The starting design is a 65-residue helical minibinder that lays a long loop across its target, a HeH/LEM domain-containing protein.

Target sequence: MSKNVTVEVIEEFIGKVEEHHYHIGDTFETTEERSNQLTGENDYGRAFVKVVKVIEVAEQIEKLTVPQIKEKLDKAGISYDKKAPKDKLLELLQEAEA

Starting design: SMSIEDVIIKFIKEKPGGSINFKKFKKKIREIFDQFPDPIPASDPKFIKELKELLKELEKEEKKQ

A model of the two together, with the target as the first chain:
């Protein structure tokens, strides 16, 4: 799972998953699943963090077919080798989105 | 990456008297961590009590040496 959520600590805690002692005001990146646990899906029923930022993730790009990648590159006006392998086309698309 | 026991040792060292040798008590630290569901609230009174009791035991063992 990708780390697409930035959270800010609002209650000091020790995260067994992160293996780290967090202090109020700390920020870190984590997964959506972990952010849900830290905001309320835990045995304490309360938030230890607040969500600051969520990035809709490029994991859906990895599931794209070659024609779909080419369509997106075409719409972005990006030149590419029509015979390029999927990995190269994905690299171009990801660089354009950065 | 640090083990969960190393995180506890680091946390305990933030308290006065932080020269204690925790190698002997690594198992006991793990047992304390296992009593508390993730994430462990750092200010939980039960958690702090367990840590303080462990520190007293460690200090007592050091005096015997």
């Amino acid at each position: 799972m990708s780390k697409n959520v930035t959270v800010e600590v609002i209650e000091e805690f020790i995260g067994k998953v992160e293996e780290h002692h967090y202090h109020i005001g700390d920020t870190f990146e984590t997964t959506e699943e972990r952010s849900n646990q830290l905001t309320g899906e835990n045995d304490y029923g309360r938030a230890f963090v607040k969500v600051v930022k969520v990035i809709e993730v490029a994991e859906q790009i990895e599931k794209l077919t070659v024609p779909q990648i080419k369509e997106k590159l075409d719409k972005a006006g990006i030149s590419y080798d029509k015979k390029a392998p999927k990995d190269k086309l994905l690299e171009l698309l990801q660089e354009a989105e950065a | 990456s640090m083990s969960i026991e190393d995180v506890i040792i680091k946390f305990i060292k933030e308290k006065p008297g932080g020269s204690i040798n925790f190698k002997k008590f690594k198992k006991k630290i793990r047992e304390i961590f296992d009593q508390f569901p993730d994430p462990i609230p750092a200010s939980d009174p039960k958690f702090i009590k367990e840590l303080k009791e462990l520190l007293k035991e460690l200090e007592k063992e050091e005096k015997k040496q």

In that loop, the binder's Ile40 and Ala42 pair backbones with target Ile14 and Glu12. Binder Pro39 nestles among target Phe13, Leu38, Asn42 and Phe48, while binder Asp38 forms a salt bridge with target Arg34. The first helix rests against target Lys16, His20 and His21. Every structure and outcome here comes from computation, not from laboratory measurement.

The first trial makes the binder mutation A42T, at an alanine that touches only target Glu12. Would this variant be expected to outcompete the starting design? Yes, plausibly, and it becomes the best design so far. Threonine keeps the backbone pairing, meets target Phe13 and Ile14, and hydrogen-bonds to target His21. Its methyl and hydroxyl probably suit this partly greasy, partly polar patch.

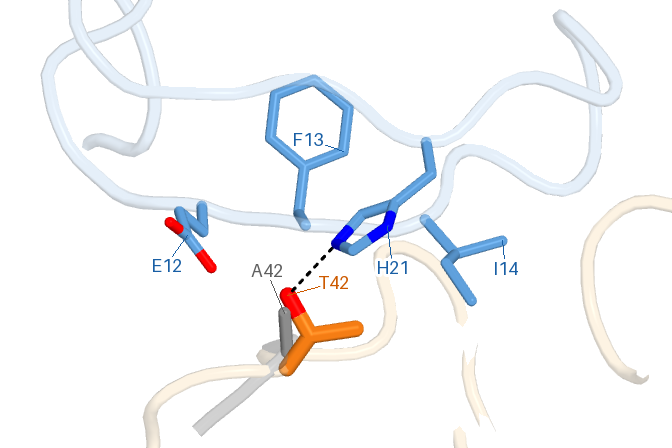
A42T beside target Glu12, Phe13, Ile14 and His21, with the old side chain gray, the new one orange and target residues blue. Here and below, any dashes link polar atoms that lie close in one sampled model; only those that persist from model to model count as bonds in the text.

P39L replaces the proline lodged among target Phe13, Leu38, Asn42, Tyr44 and Phe48. Does predicted binding go up, go down or stay flat? Down. Leucine retains the aromatic neighbors but loses target Leu38 and Asn42, suggesting that the compact ring fits better.

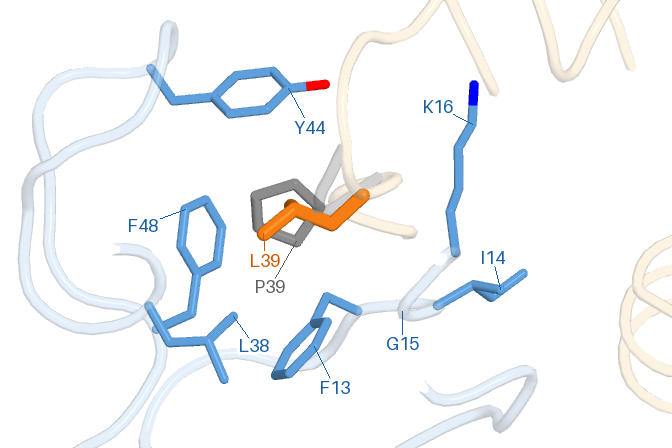
P39L among target Phe13, Leu38, Tyr44 and Phe48.

F11N removes a first-helix ring lying against target Ile14 and His21. Is this variant predicted to bind more poorly than the best design so far? Yes, more poorly. Asparagine finds no lasting contact, probably being too short and polar to cover that surface.

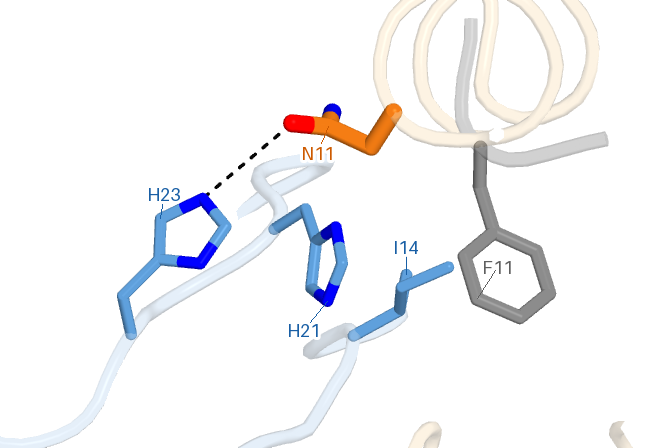
F11N near target Ile14, His21 and His23.

I4R puts arginine where isoleucine leans on target Glu19. Would it outcompete the best design so far? No, it is expected to lose. Arginine forms no salt bridge with the glutamate and merely grazes target Lys16, whose like charge may make it unwelcome.

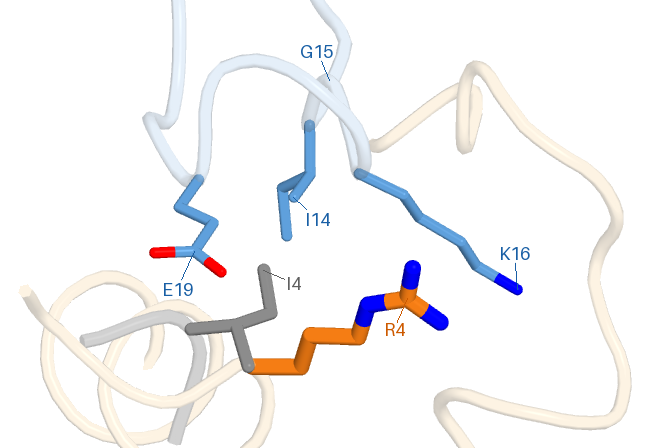
I4R near target Lys16 and Glu19.

F36Q and P37R come together. Binder Phe36 has a backbone hydrogen bond to target Lys16, and binder Pro37 rests on target Asp43 and Tyr44. Is modelled binding up, down or flat? Down. Glutamine keeps the backbone bond and arginine gains a salt bridge with target Asp43, but binder positions 37 and 39 both release target Tyr44. That loss may outweigh the charge pair, though neither mutation can be blamed alone.

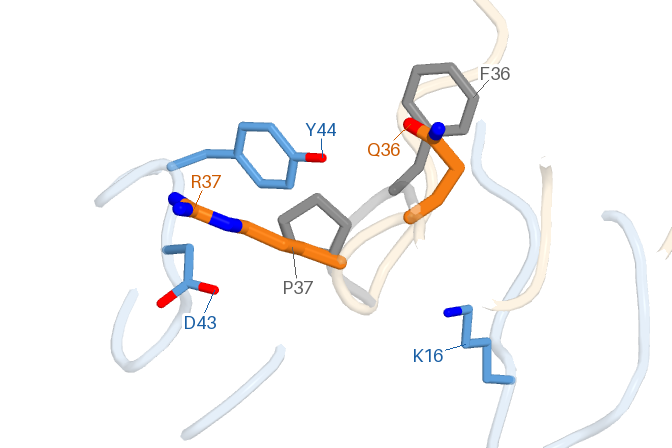
F36Q and P37R with target Lys16, Asp43 and Tyr44.

I40M changes the residue that pairs with target Ile14 and touches target Lys16. Is the variant a poorer binder? Yes, by prediction. Methionine keeps the pairing and shifts onto target Ile14, but the loop's backbone bonds to target Tyr44 disappear. A flexible, unbranched side chain may support the extended backbone less well.

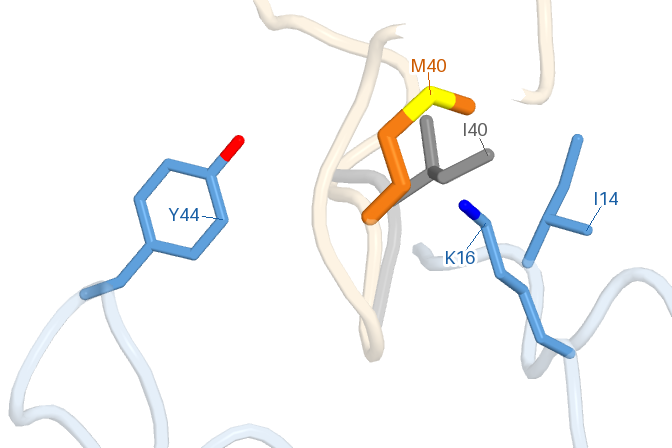
I40M near target Ile14, Lys16 and Tyr44.

I8V and P16F alter first-helix residues with no persistent target contact. Would this variant be expected to win the target from the best design so far? Yes, plausibly, and both mutations carry forward. Valine just brushes target Ile14, and the phenylalanine makes no regular contact. Binder Glu14 gains a hydrogen bond to target His23 and binder Phe33 settles against target Ile14 and Lys16, although binder Thr42 leaves target His21. The helices may sit differently, but the contacts do not reveal which mutation matters.

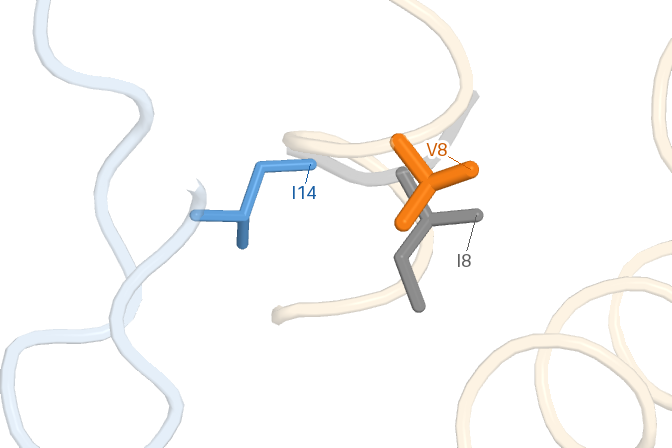
I8V beside target Ile14.

T42F replaces the threonine that hydrogen-bonds to target Glu12 and touches target Phe13 and Ile14. Up, down or flat for predicted binding? Far down. The ring reaches target Glu12, Ile14 and His21, but this position's backbone pairing is lost, as are the loop's backbone bonds to target Tyr44. Its bulk probably pries the loop out of place.

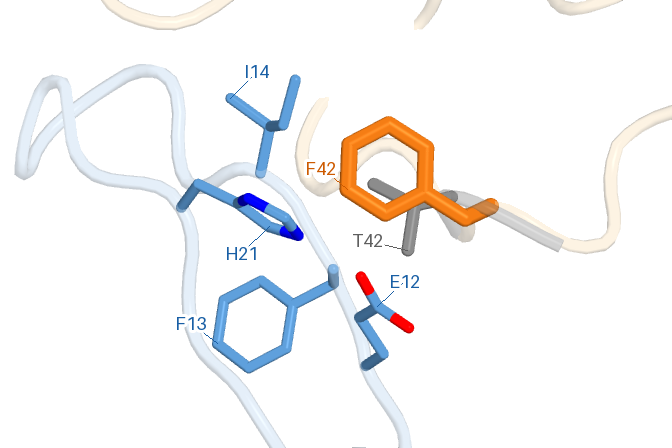
T42F with target Glu12, Phe13, Ile14 and His21.

F11L swaps the ring resting on target His21 for leucine. Is computed binding poorer? Yes, it is. Leucine still touches the histidine, while binder Phe47 loses target Ile14. Taken with the asparagine trial, this suggests that a broad aromatic face matters beyond simple greasiness.

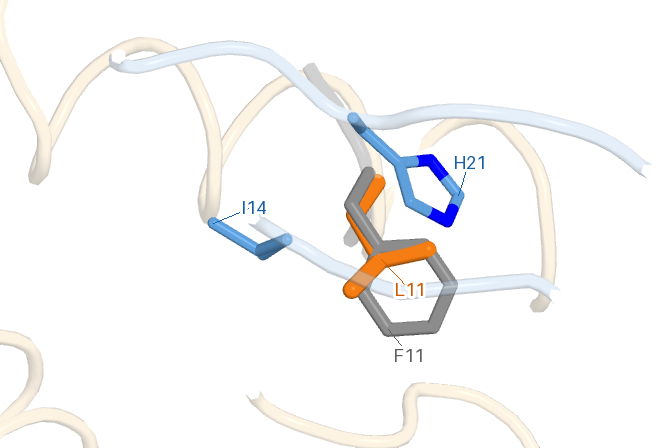
F11L near target Ile14 and His21.

F33D puts an acid where a second-helix ring covers target Ile14 and Lys16. Would it outcompete the best design so far? Plausibly not; they look evenly matched in prediction, so phenylalanine stays. Aspartate keeps only the backbone bond to target Lys16. New contacts from binder Ile4 and Val7 may compensate, or the ring may contribute little.

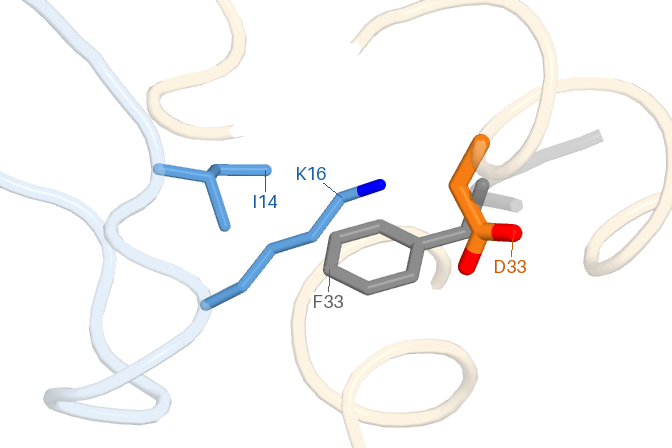
F33D beside target Ile14 and Lys16.

I40V trims the isoleucine that pairs with target Ile14 and leans on target Lys16. Does expected binding rise, fall or hold? It rises, and valine is kept. The backbone pairing survives, the lysine contact goes, and binder Thr42 regains target His21. A smaller side chain that still branches near the backbone may preserve the strand-like shape while letting the loop settle.

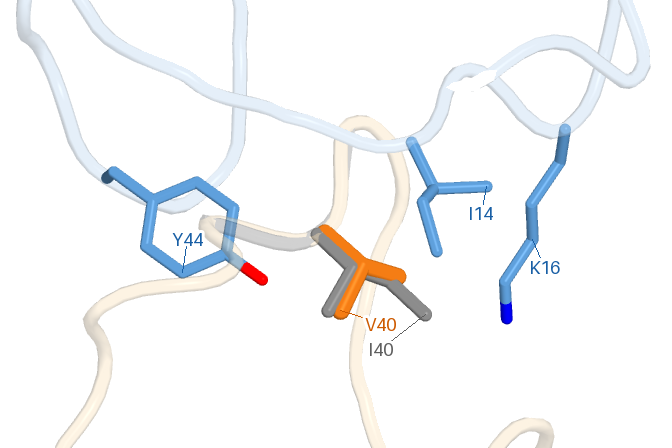
I40V near target Ile14, Lys16 and Tyr44.

D38A arrives with V40I. Binder Asp38 bridges to target Arg34 and hydrogen-bonds to the backbone of target Lys16, while binder Val40 pairs with target Ile14. Is this a poorer binder? Yes, it is predicted to be far poorer. Isoleucine keeps the pairing, but alanine only touches the lysine, losing both polar links. Undoing the valine gain probably explains part of the drop, and the missing carboxylate the rest.

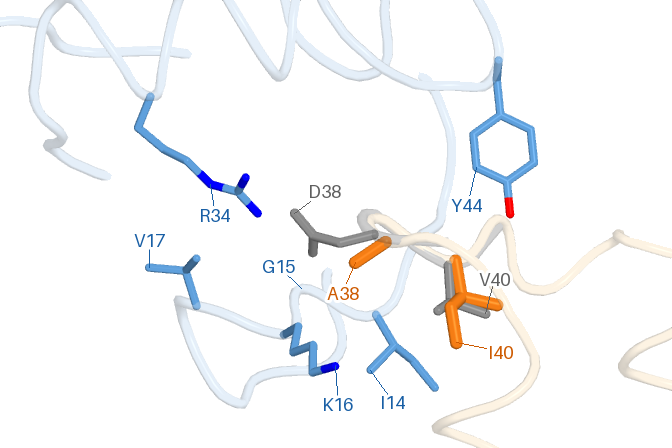
D38A and V40I with target Ile14, Lys16, Arg34 and Tyr44.

P39V and T42Q change both the proline in the target's aromatic pocket and the threonine spanning target Glu12, Phe13, Ile14 and His21. Would the variant beat the best design so far? No, it is expected to lose. Valine misses target Asn42 and Tyr44, while glutamine keeps the hydrogen bonds but leaves target Phe13 and Ile14. Looser packing at either position could be responsible.

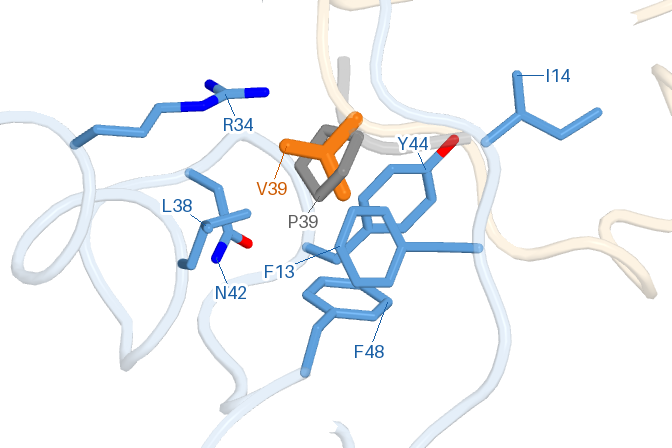
P39V among target Phe13, Leu38, Asn42, Tyr44 and Phe48.

V40D and P41I replace the valine paired with target Ile14 and the proline lying on target Tyr44 and Phe48. Is modelled binding up, down or flat? Sharply down. Aspartate only skims the surface, isoleucine finds no stable partner, and the backbone pairing with target Glu12 and Ile14 dissolves. Charge beside a greasy patch, lost rigidity or both may unseat the loop.

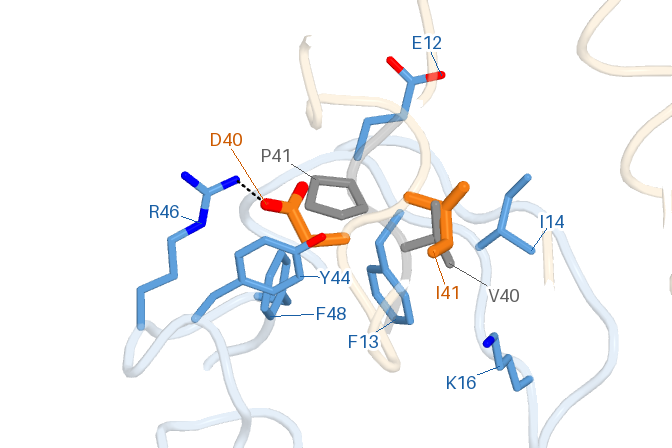
V40D and P41I near target Glu12, Ile14, Tyr44 and Phe48.

P39Y brings a large ring to the proline's seat among target Phe13, Leu38, Asn42, Tyr44 and Phe48. Is predicted binding poorer? Yes, much poorer. Tyrosine keeps those neighbors, adds target Gln37 and hydrogen-bonds to the backbone of target Asp43. Yet binder positions 37 and 39 lose their backbone bonds to target Tyr44, so loop shape seems to matter more than added contact.

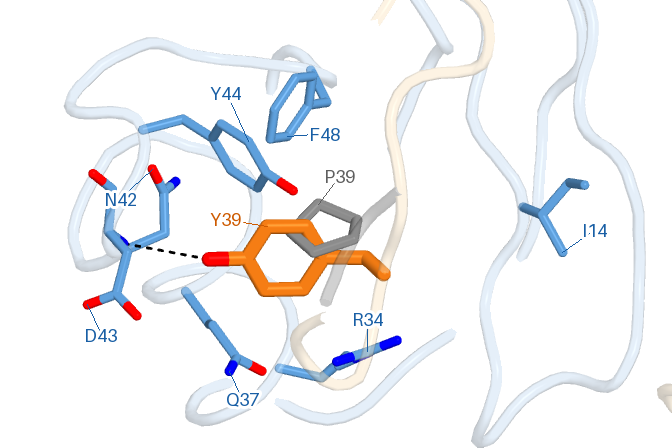
P39Y among target Gln37, Asn42, Asp43, Tyr44 and Phe48.

I4V shortens the isoleucine touching target Glu19. Would it outcompete the best design so far? Plausibly not; their computed binding is about equal, and isoleucine remains. Valine makes the same contact, so the extra carbon appears dispensable.

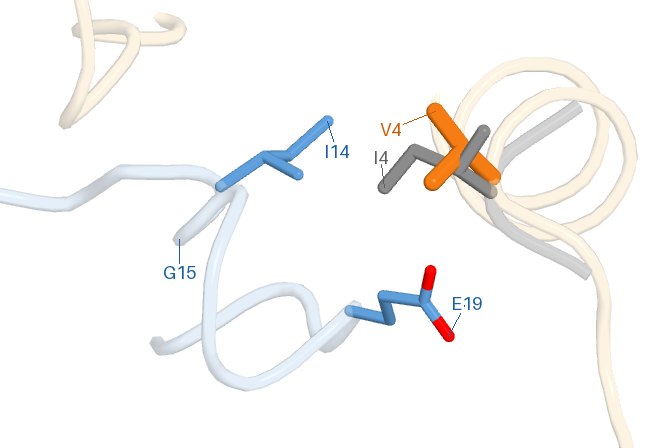
I4V near target Ile14, Gly15 and Glu19.

V40P puts proline where valine pairs with target Ile14. Up, down or flat for expected binding? Down. The pairing persists and proline touches target Lys16, while binder Pro39 slips away from target Asn42. These small changes explain little, though consecutive prolines may constrain the loop awkwardly.

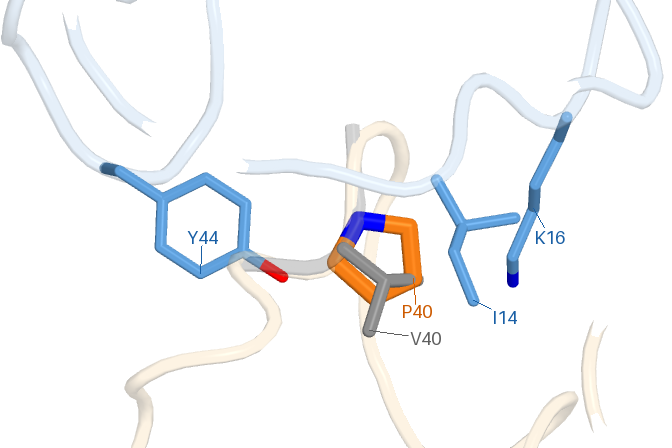
V40P near target Ile14, Lys16 and Tyr44.

The best design overall carries I8V, P16F, I40V and A42T, and is predicted to bind far better than the starting design.

Final design: SMSIEDVVIKFIKEKFGGSINFKKFKKKIREIFDQFPDPVPTSDPKFIKELKELLKELEKEEKKQ

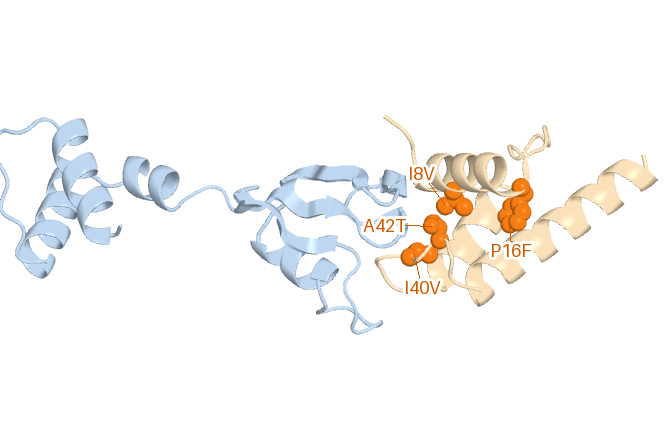
The final complex, with the target pale blue, the binder pale orange and side chains that differ from the start as orange spheres.

Against this target, the predictions favor a loop that pairs backbones with target Glu12 and Ile14 while holding target Tyr44. On the binder, that means proline at 39, compact branched valine at 40, and threonine at 42 to combine packing with hydrogen bonding. Paired mutations also suggest keeping binder Asp38 opposite target Arg34, along with the prolines at 37 and 41.

In the binder's helices, the predictions favor phenylalanine at 11 against target His21, isoleucine or valine over arginine at 4, and Val8 with Phe16 as a pair, while position 33 tolerates aspartate. They disfavor bulky side chains at 39 and 42, methionine or proline at 40, and mutations that gain side-chain contacts at the cost of the loop's backbone hydrogen bonds.